Researcher: This nanobody covers a largely helical surface, with some adjoining loops, on the damage-inducible protein DinB from the Bacteroidota/Chlorobiota group.

The target: MPTDPSRLIDLFDYTGWANDLILDAMEALEDGTEPAGEALRLMSHVARAQEIWLGRVQGTEAARQPIWPVFSREECRVRAGASLQAWRTHLASCTTEALDEPIAYRNSKGVAFTSTLGEIALHVVNHGTHHRAQVSRILRIAGHPPPATDYIFYRRRPGGG

The starting binder: QVQLQESGGGTVQPGGSLKLSCSAAPEIINYIYFMGWFRQAPGQEREFVAGIKIYSGKTYYADSVKGRFTISRDNAMNAVYLQMNSVKAEDTAVYYCAAILYQRGRRYSTTPDYWGQGTQVTVSS

A model of the two together, with the target as the first chain:
């Protein structure tokens, strides 16, 4: 598990890069079709989960939003971008020790849990990867080559900064 | 090191057709957001001709070529093509392939990250 805020920040920057590629590729799906609708539902869920989990960490009303909203593709882009920037800001203020601090929260069914900040941050990253893989499969089945979003490709970006 | 390679340039008569191709090096192919063509005639500034968002397939054209030129991409996403029809003398220029890569944090560059070496198109009788 990452135990360094800077490593988690790198993973959140990766998540932003991967989200953008997938959101652009979804434009090739024909509006009003089942593949387009499902891809949008999945990416709306990714964007919302980024908001919800930060809300749980910070104790804000964002924690109580519906988990399966329906956003436009552009709204997904705006919300995903904004929530990742908020995550980045939060982690930049954290010490390594803060990553082991317990966070008490309730899931969408009202069941109580405690997880460390580091576990939650890593979950947000993995959750995004999981659902982007589902969208990539939708694209492939629909005849559109999906973008390559493996983490290692992000690290090997030409002229990466 | 060559990251974009153009081909297909040459001499064509007015009203004729020509097809340009641009291939991207393997090390940049998977990162391309936008590929397109610019051209520069002697004594003039380089101007946009046509472009395509690689993954979405959306195309864009300068007014001067709209209806005459068509940009497309291959299914492997490793090349783009410019089909030039009904060419005119004013289409004579060096044609450059250009690519813009995805940016972290949704910051978009309006300046291409890579340029090809250029290929000459000459429209003459």
């Amino acid at each position: 598990m990452p135990t360094d805020p800077s490593r988690l920040i790198d993973l959140f920057d990766y998540t932003g890069w991967a989200n953008d590629l997938i959101l652009d590729a979804m434009e090739a799906l024909e509006d009003g079709t089942e593949p387009a609708g499902e891809a949008l539902r999945l990416m709306s869920h990714v964007a919302r989960a980024q908001e919800i989990w930060l809300g749980r960490v910070q104790g804000t009303e964002a924690a109580r939003q519906p988990i399966w909203p329906v956003f436009s593709r552009e709204e997904c882009r705006v919300r995903a971008g904004a929530s990742l920037q908020a995550w980045r800001t939060h982690l930049a203020s954290c010490t390594t020790e803060a990553l082991d601090e317990p966070i008490a929260y309730r899931n969408s069914k009202g069941v109580a849990f405690t997880s460390t900040l580091g576990e939650i941050a890593l979950h947000v990253v993995n959750h995004g990867t999981h659902h982007r893989a589902q969208v990539s499969r939708i694209l492939r089945i629909a005849g559109h080559p999906p973008p390559a979003t493996d983490y290692i490709f992000y690290r090997r970006r030409p002229g990466g900064g | 090191q060559v990251q974009l390679q153009e081909s297909g340039g040459g001499t064509v008569q007015p009203g004729g057709s020509l097809k340009l191709s641009c291939s991207a090096a393997p090390e940049i192919i998977n990162y391309i957001y936008f590929m397109g063509w610019f051209r520069q005639a002697p004594g003039q500034e380089r101007e946009f001709v046509a472009g395509i968002k690689i993954y979405s397939g959306k195309t864009y054209y300068a007014d001067s070529v709209k209806g005459r030129f068509t940009i497309s991409r291959d299914n492997a996403m490793n090349a783009v093509y410019l089909q030039m029809n009904s060419v005119k003398a004013e289409d004579t220029a060096v044609y450059y392939c250009a690519a813009i890569l995805y940016q972290r944090g949704r910051r978009y560059s309006t300046t291409p990250d890579y340029w090809g070496q250029g290929t000459q198109v000459t429209v003459s009788s």

Modeller: The structures and the direction of every shift in binding are computed, with no measurement to confirm them. Residues are numbered sequentially along each chain, without an antibody scheme.

Researcher: In the binder's CDR3 loop, Tyr102 rests on target Leu21 and hydrogen-bonds to Asp24. Would Y102L hurt binding?

Modeller: Yes, it's predicted to hurt. Leucine touches target Asp20 and Leu21 and makes a backbone hydrogen bond to Trp17, but that probably cannot repay the lost bond to Asp24. Tyrosine stays.

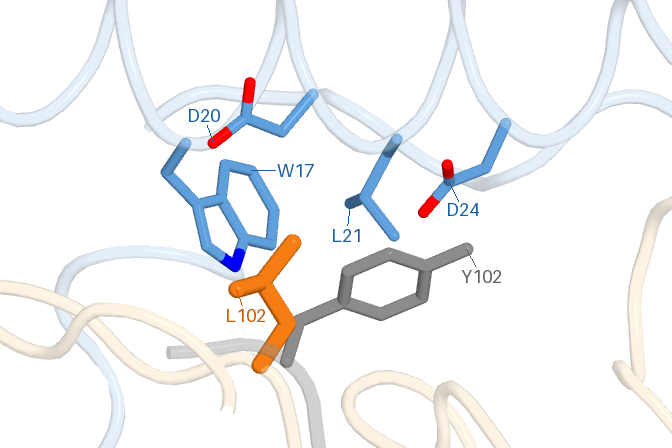
Y102L, with the old side chain gray, the new one orange, and target Trp17, Asp20, Leu21 and Asp24 blue. Each close-up shows one of several predicted models, with close polar atoms joined by dashes; the discussion ignores those that don't recur across predictions.

Researcher: Tyr33 in CDR1 lies against target Asp24. With Y33K, does the binder become less sticky?

Modeller: No, it should become stickier. Lys33 only grazes Asp24, but binder Lys53 gains a salt bridge to it, despite nearing target Arg77, and binder Tyr102 reaches target Asp20. The benefit may come from neighbours settling onto this acidic patch. This mutant becomes the parent sequence.

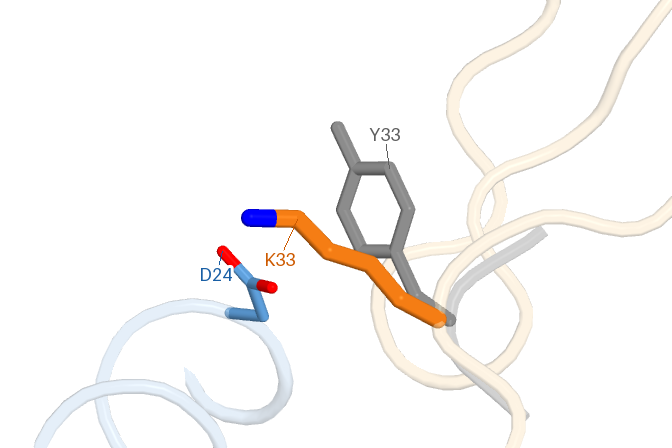
Y33K beside target Asp24.

Researcher: Tyr31 in CDR1 contacts target Trp17, Phe153, Arg157 and Pro158, and hydrogen-bonds to the Phe153 backbone. Can Y31F be regarded as beneficial?

Modeller: No, it is predicted to be detrimental. Phenylalanine keeps the packing and adds target Arg156, so the likely cost is the missing hydroxyl and its hydrogen bond.

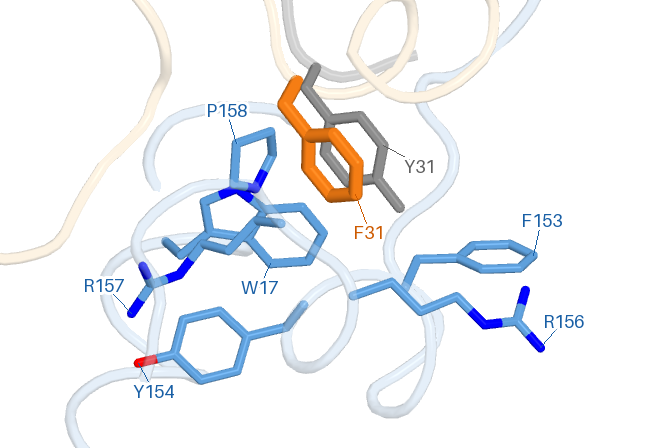
Y31F among target Trp17, Phe153, Arg156, Arg157 and Pro158.

Researcher: Ser56 in CDR2 hydrogen-bonds to target Glu27. Would S56N weaken the hold?

Modeller: Yes, it's expected to. Asparagine keeps that bond, but binder Lys53 loses its salt bridge to Glu27, perhaps crowded out by the larger side chain.

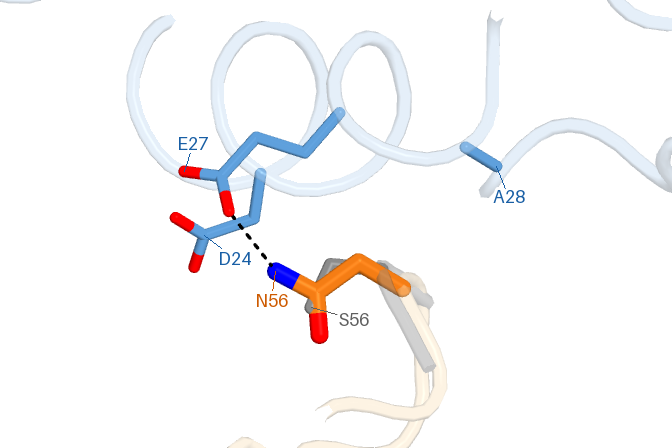
S56N near target Asp24, Glu27 and Ala28.

Researcher: Gln103 in CDR3 just brushes target Arg157. Is the Q103G mutant less sticky?

Modeller: No, about equally sticky in the prediction. Glycine skims target Trp17, and binder Tyr102 loses a backbone hydrogen bond to Arg157, apparently at little cost. The parent sequence stands.

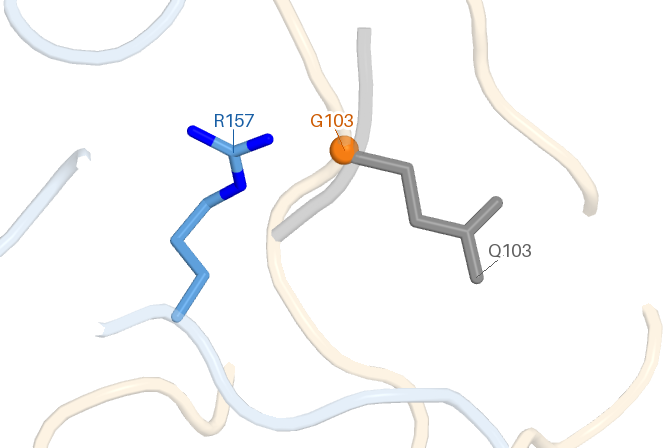
Q103G beside target Arg157.

Researcher: Can Q103R, at that same light contact, be considered beneficial?

Modeller: No, it is modelled as inconsequential and isn't kept. Arginine finds no stable partner, and the same backbone bond goes. This side chain seems to matter little.

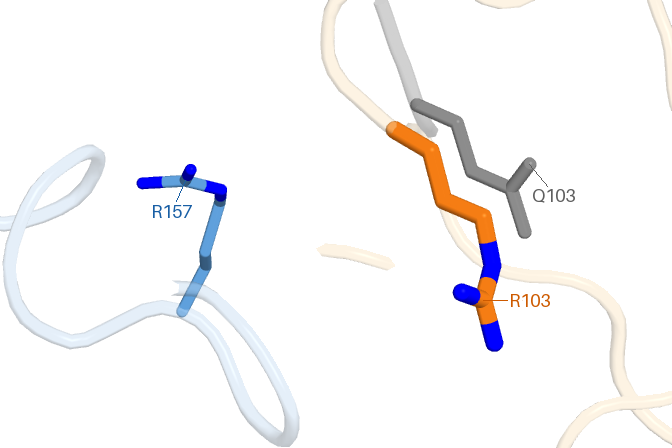
Q103R beside target Arg157.

Researcher: Binder Lys33 and Gln103 only graze target Asp24 and Arg157, respectively. Would K33Y+Q103R hurt?

Modeller: Yes, it's predicted to. Tyr33 hardly meets Asp24, and Arg103 has no lasting contact. Binder Lys53 loses its bridge to Asp24, and binder Tyr102 leaves target Asp20. Since Q103R alone is neutral, the return to tyrosine is probably responsible.

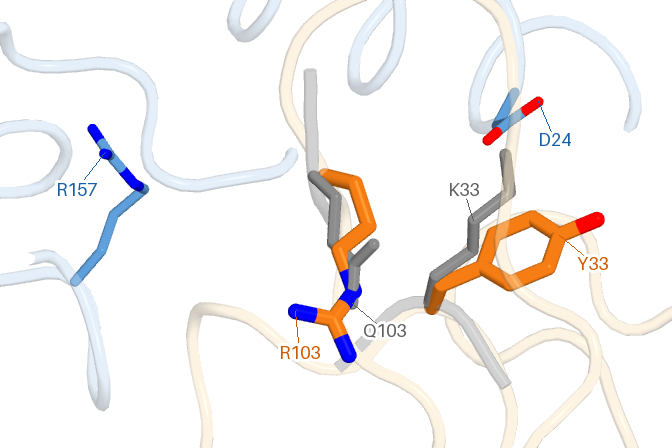
K33Y+Q103R with target Asp24 and Arg157.

Researcher: Leu101 in CDR3 makes glancing contact with target Arg157 and Pro158. Does L101A make the binder less sticky?

Modeller: Yes, far less sticky, by the prediction. Alanine makes no firm contact, and binder Lys53 loses its bridge to target Asp24. Leucine's light contacts hardly explain so large a loss; it may support the loop's shape.

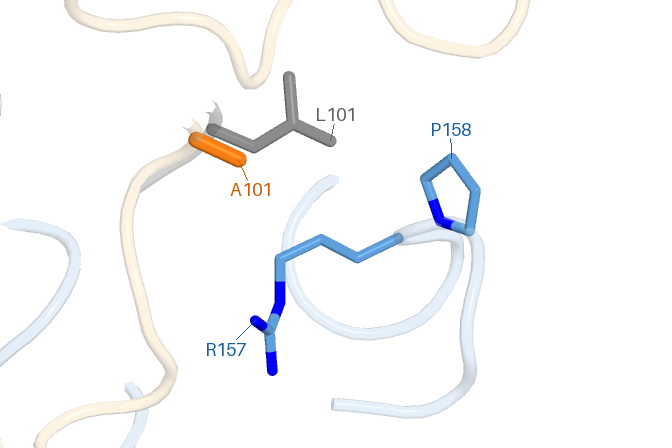
L101A near target Arg157 and Pro158.

Researcher: Arg106 in CDR3 has no steady partner in the parent sequence. Is R106A beneficial?

Modeller: Yes, it is computed to be, and it is carried forward. Alanine settles against target Gly16 and Asp20, while binder Lys33 gains a salt bridge to Asp20. A small side chain probably lets the loop approach the helix.

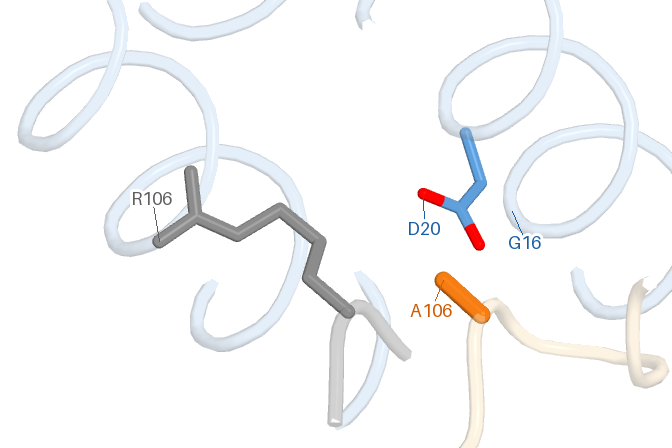
R106A near target Gly16 and Asp20, with the old binder laid onto the new pose.

Researcher: With binder Ala106 now on target Gly16 and Asp20, would A106I hurt?

Modeller: Yes, weaker binding is expected. Isoleucine touches target Gly81 instead, and binder Arg104 loses its packing against target Asp13. Like arginine, isoleucine seems too bulky for alanine's spot.

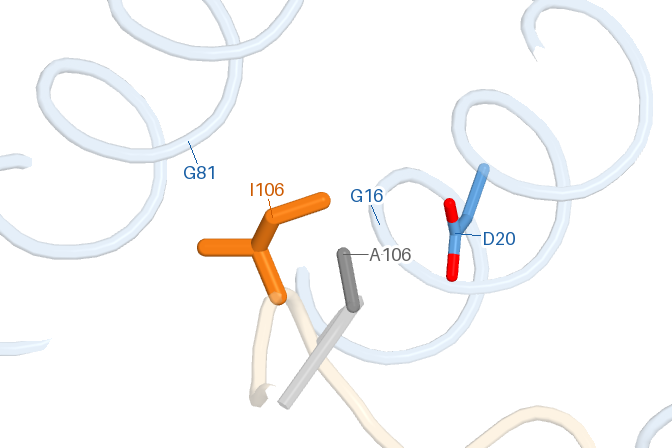
A106I with target Gly16, Asp20 and Gly81.

Researcher: Binder Tyr102 now covers target Asp20, Leu21 and Asp24, still hydrogen-bonding to Asp24. Is the Y102R mutant less sticky?

Modeller: Yes, it is predicted to be much less sticky. The mutant cannot be placed reliably on the target, so no contacts explain it. With leucine also losing, the site seems to favor a ring with a hydroxyl over plain grease or positive charge.

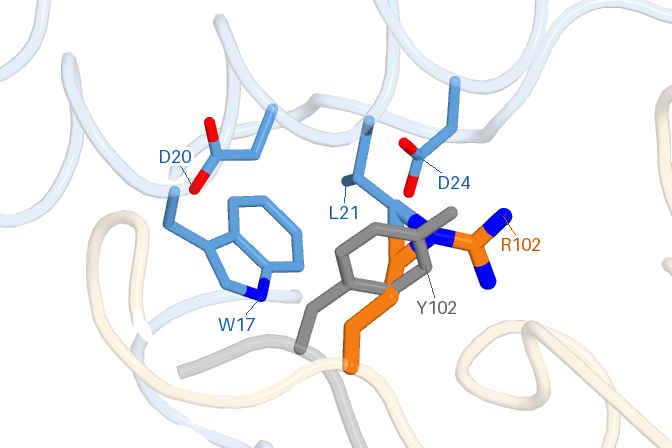
Y102R with target Trp17, Asp20, Leu21 and Asp24.

Researcher: Tyr114 in CDR3 scarcely reaches target Pro158. Can Y114F be regarded as helpful?

Modeller: No, the computed effect is negligible, so tyrosine stays. Phenylalanine sits more fully against Pro158, but that apparently adds little.

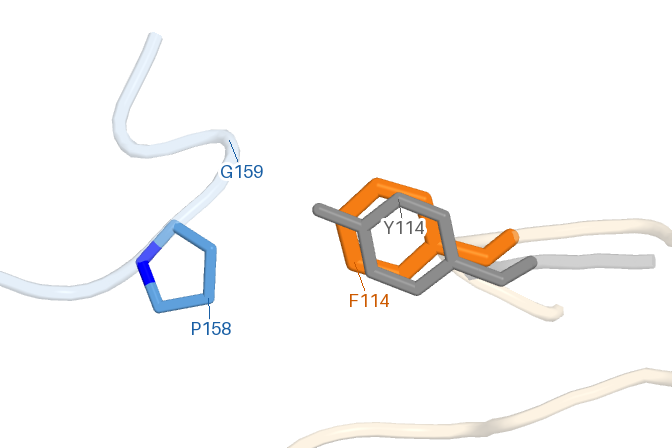
Y114F beside target Pro158 and Gly159.

Researcher: Asn30 in CDR1 has no stable contact, while Arg104 in CDR3 touches target Asp13 and Tyr154, close to the like-charged Arg157. Would N30L+R104P hurt?

Modeller: No, it's actually predicted to help, and both changes join the parent sequence. Leu30 meets target Ala148 and Phe153, Pro104 keeps Asp13 and Tyr154, and binder Lys58 comes to rest on target Glu27. Added hydrophobic contact, less repulsion or a stiffer loop could each contribute; no mutant separates the two changes.

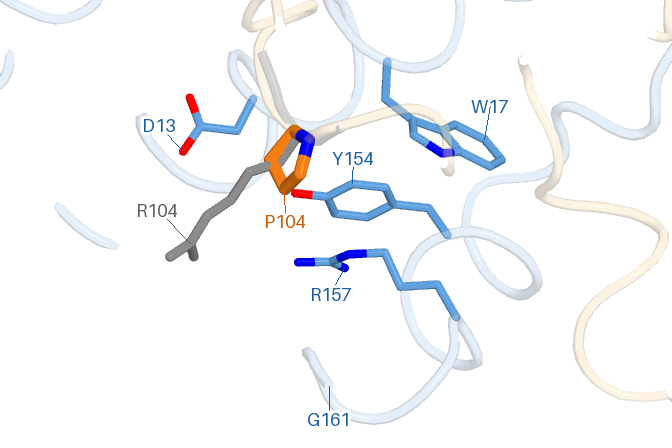
R104P among target Asp13, Trp17, Tyr154 and Arg157.

Researcher: Neither Ile54 in CDR2 nor Ile100 in CDR3 consistently touches the target. With I54W+I100K, does the binder become less sticky?

Modeller: Yes, less sticky in the model. Neither new residue engages the target, and binder Tyr55 slips off target Leu21. The contacts explain little; either change might disturb the binder's own packing.

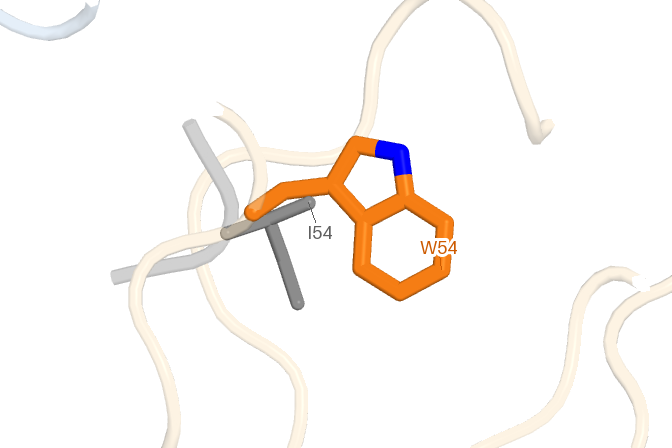
I54W, with no target residue close enough to be drawn.

Researcher: Gly105 in CDR3 hydrogen-bonds to target Asp13, backbone to backbone. Is G105R beneficial?

Modeller: No, it is predicted to be detrimental. Arginine gains a salt bridge to Asp13 but approaches target Arg88, a like charge. The backbone bond goes, and binder Ala106 leaves target Gly16 and Asp20, suggesting that the bulk lifts the loop away.

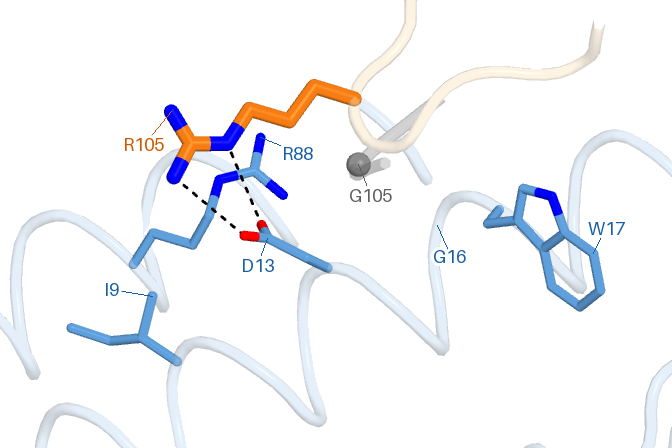
G105R near target Asp13, Gly16, Trp17 and Arg88.

Researcher: Which design comes out best?

Modeller: The one carrying N30L+Y33K+R104P+A106 in place of Arg106, that is, N30L+Y33K+R104P+R106A. It is predicted to bind far better than the start, with a confidently modelled interface.

Its sequence: QVQLQESGGGTVQPGGSLKLSCSAAPEIILYIKFMGWFRQAPGQEREFVAGIKIYSGKTYYADSVKGRFTISRDNAMNAVYLQMNSVKAEDTAVYYCAAILYQPGARYSTTPDYWGQGTQVTVSS

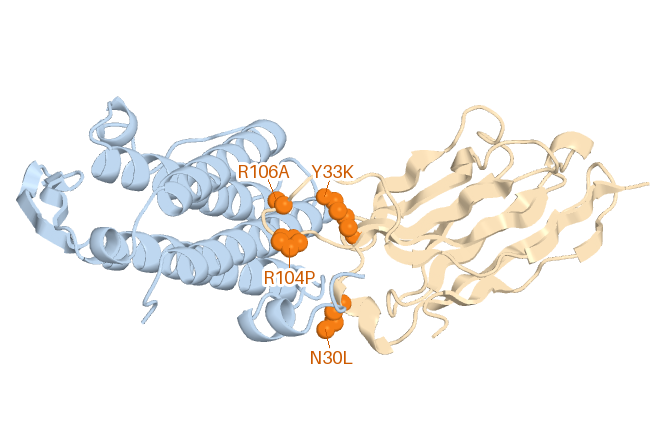
The whole final complex, with the target pale blue, the binder pale orange, and side chains that differ from the start as orange spheres.

Researcher: So what does this target want from a binder?

Modeller: The predictions favor two binder tyrosines that both pack and hydrogen-bond: Tyr31 by target Trp17 and Phe153, and Tyr102 across target Asp20, Leu21 and Asp24. Binder Lys33, Lys53 and Lys58 pair with the target's acidic stripe of Asp20, Asp24 and Glu27, helped by the binder's small Ser56.

They also favor minimal side chains, Gly105 and Ala106, where CDR3 hugs the helix, and keeping binder Leu101 despite its modest contact. Binder Leu30 and Pro104 are favored as a pair, while positions 103 and 114 tolerate the changes tried. The things to avoid are replacing either anchoring tyrosine, adding bulk at binder positions 56, 105 or 106, and assuming that a residue with little target contact is free to change.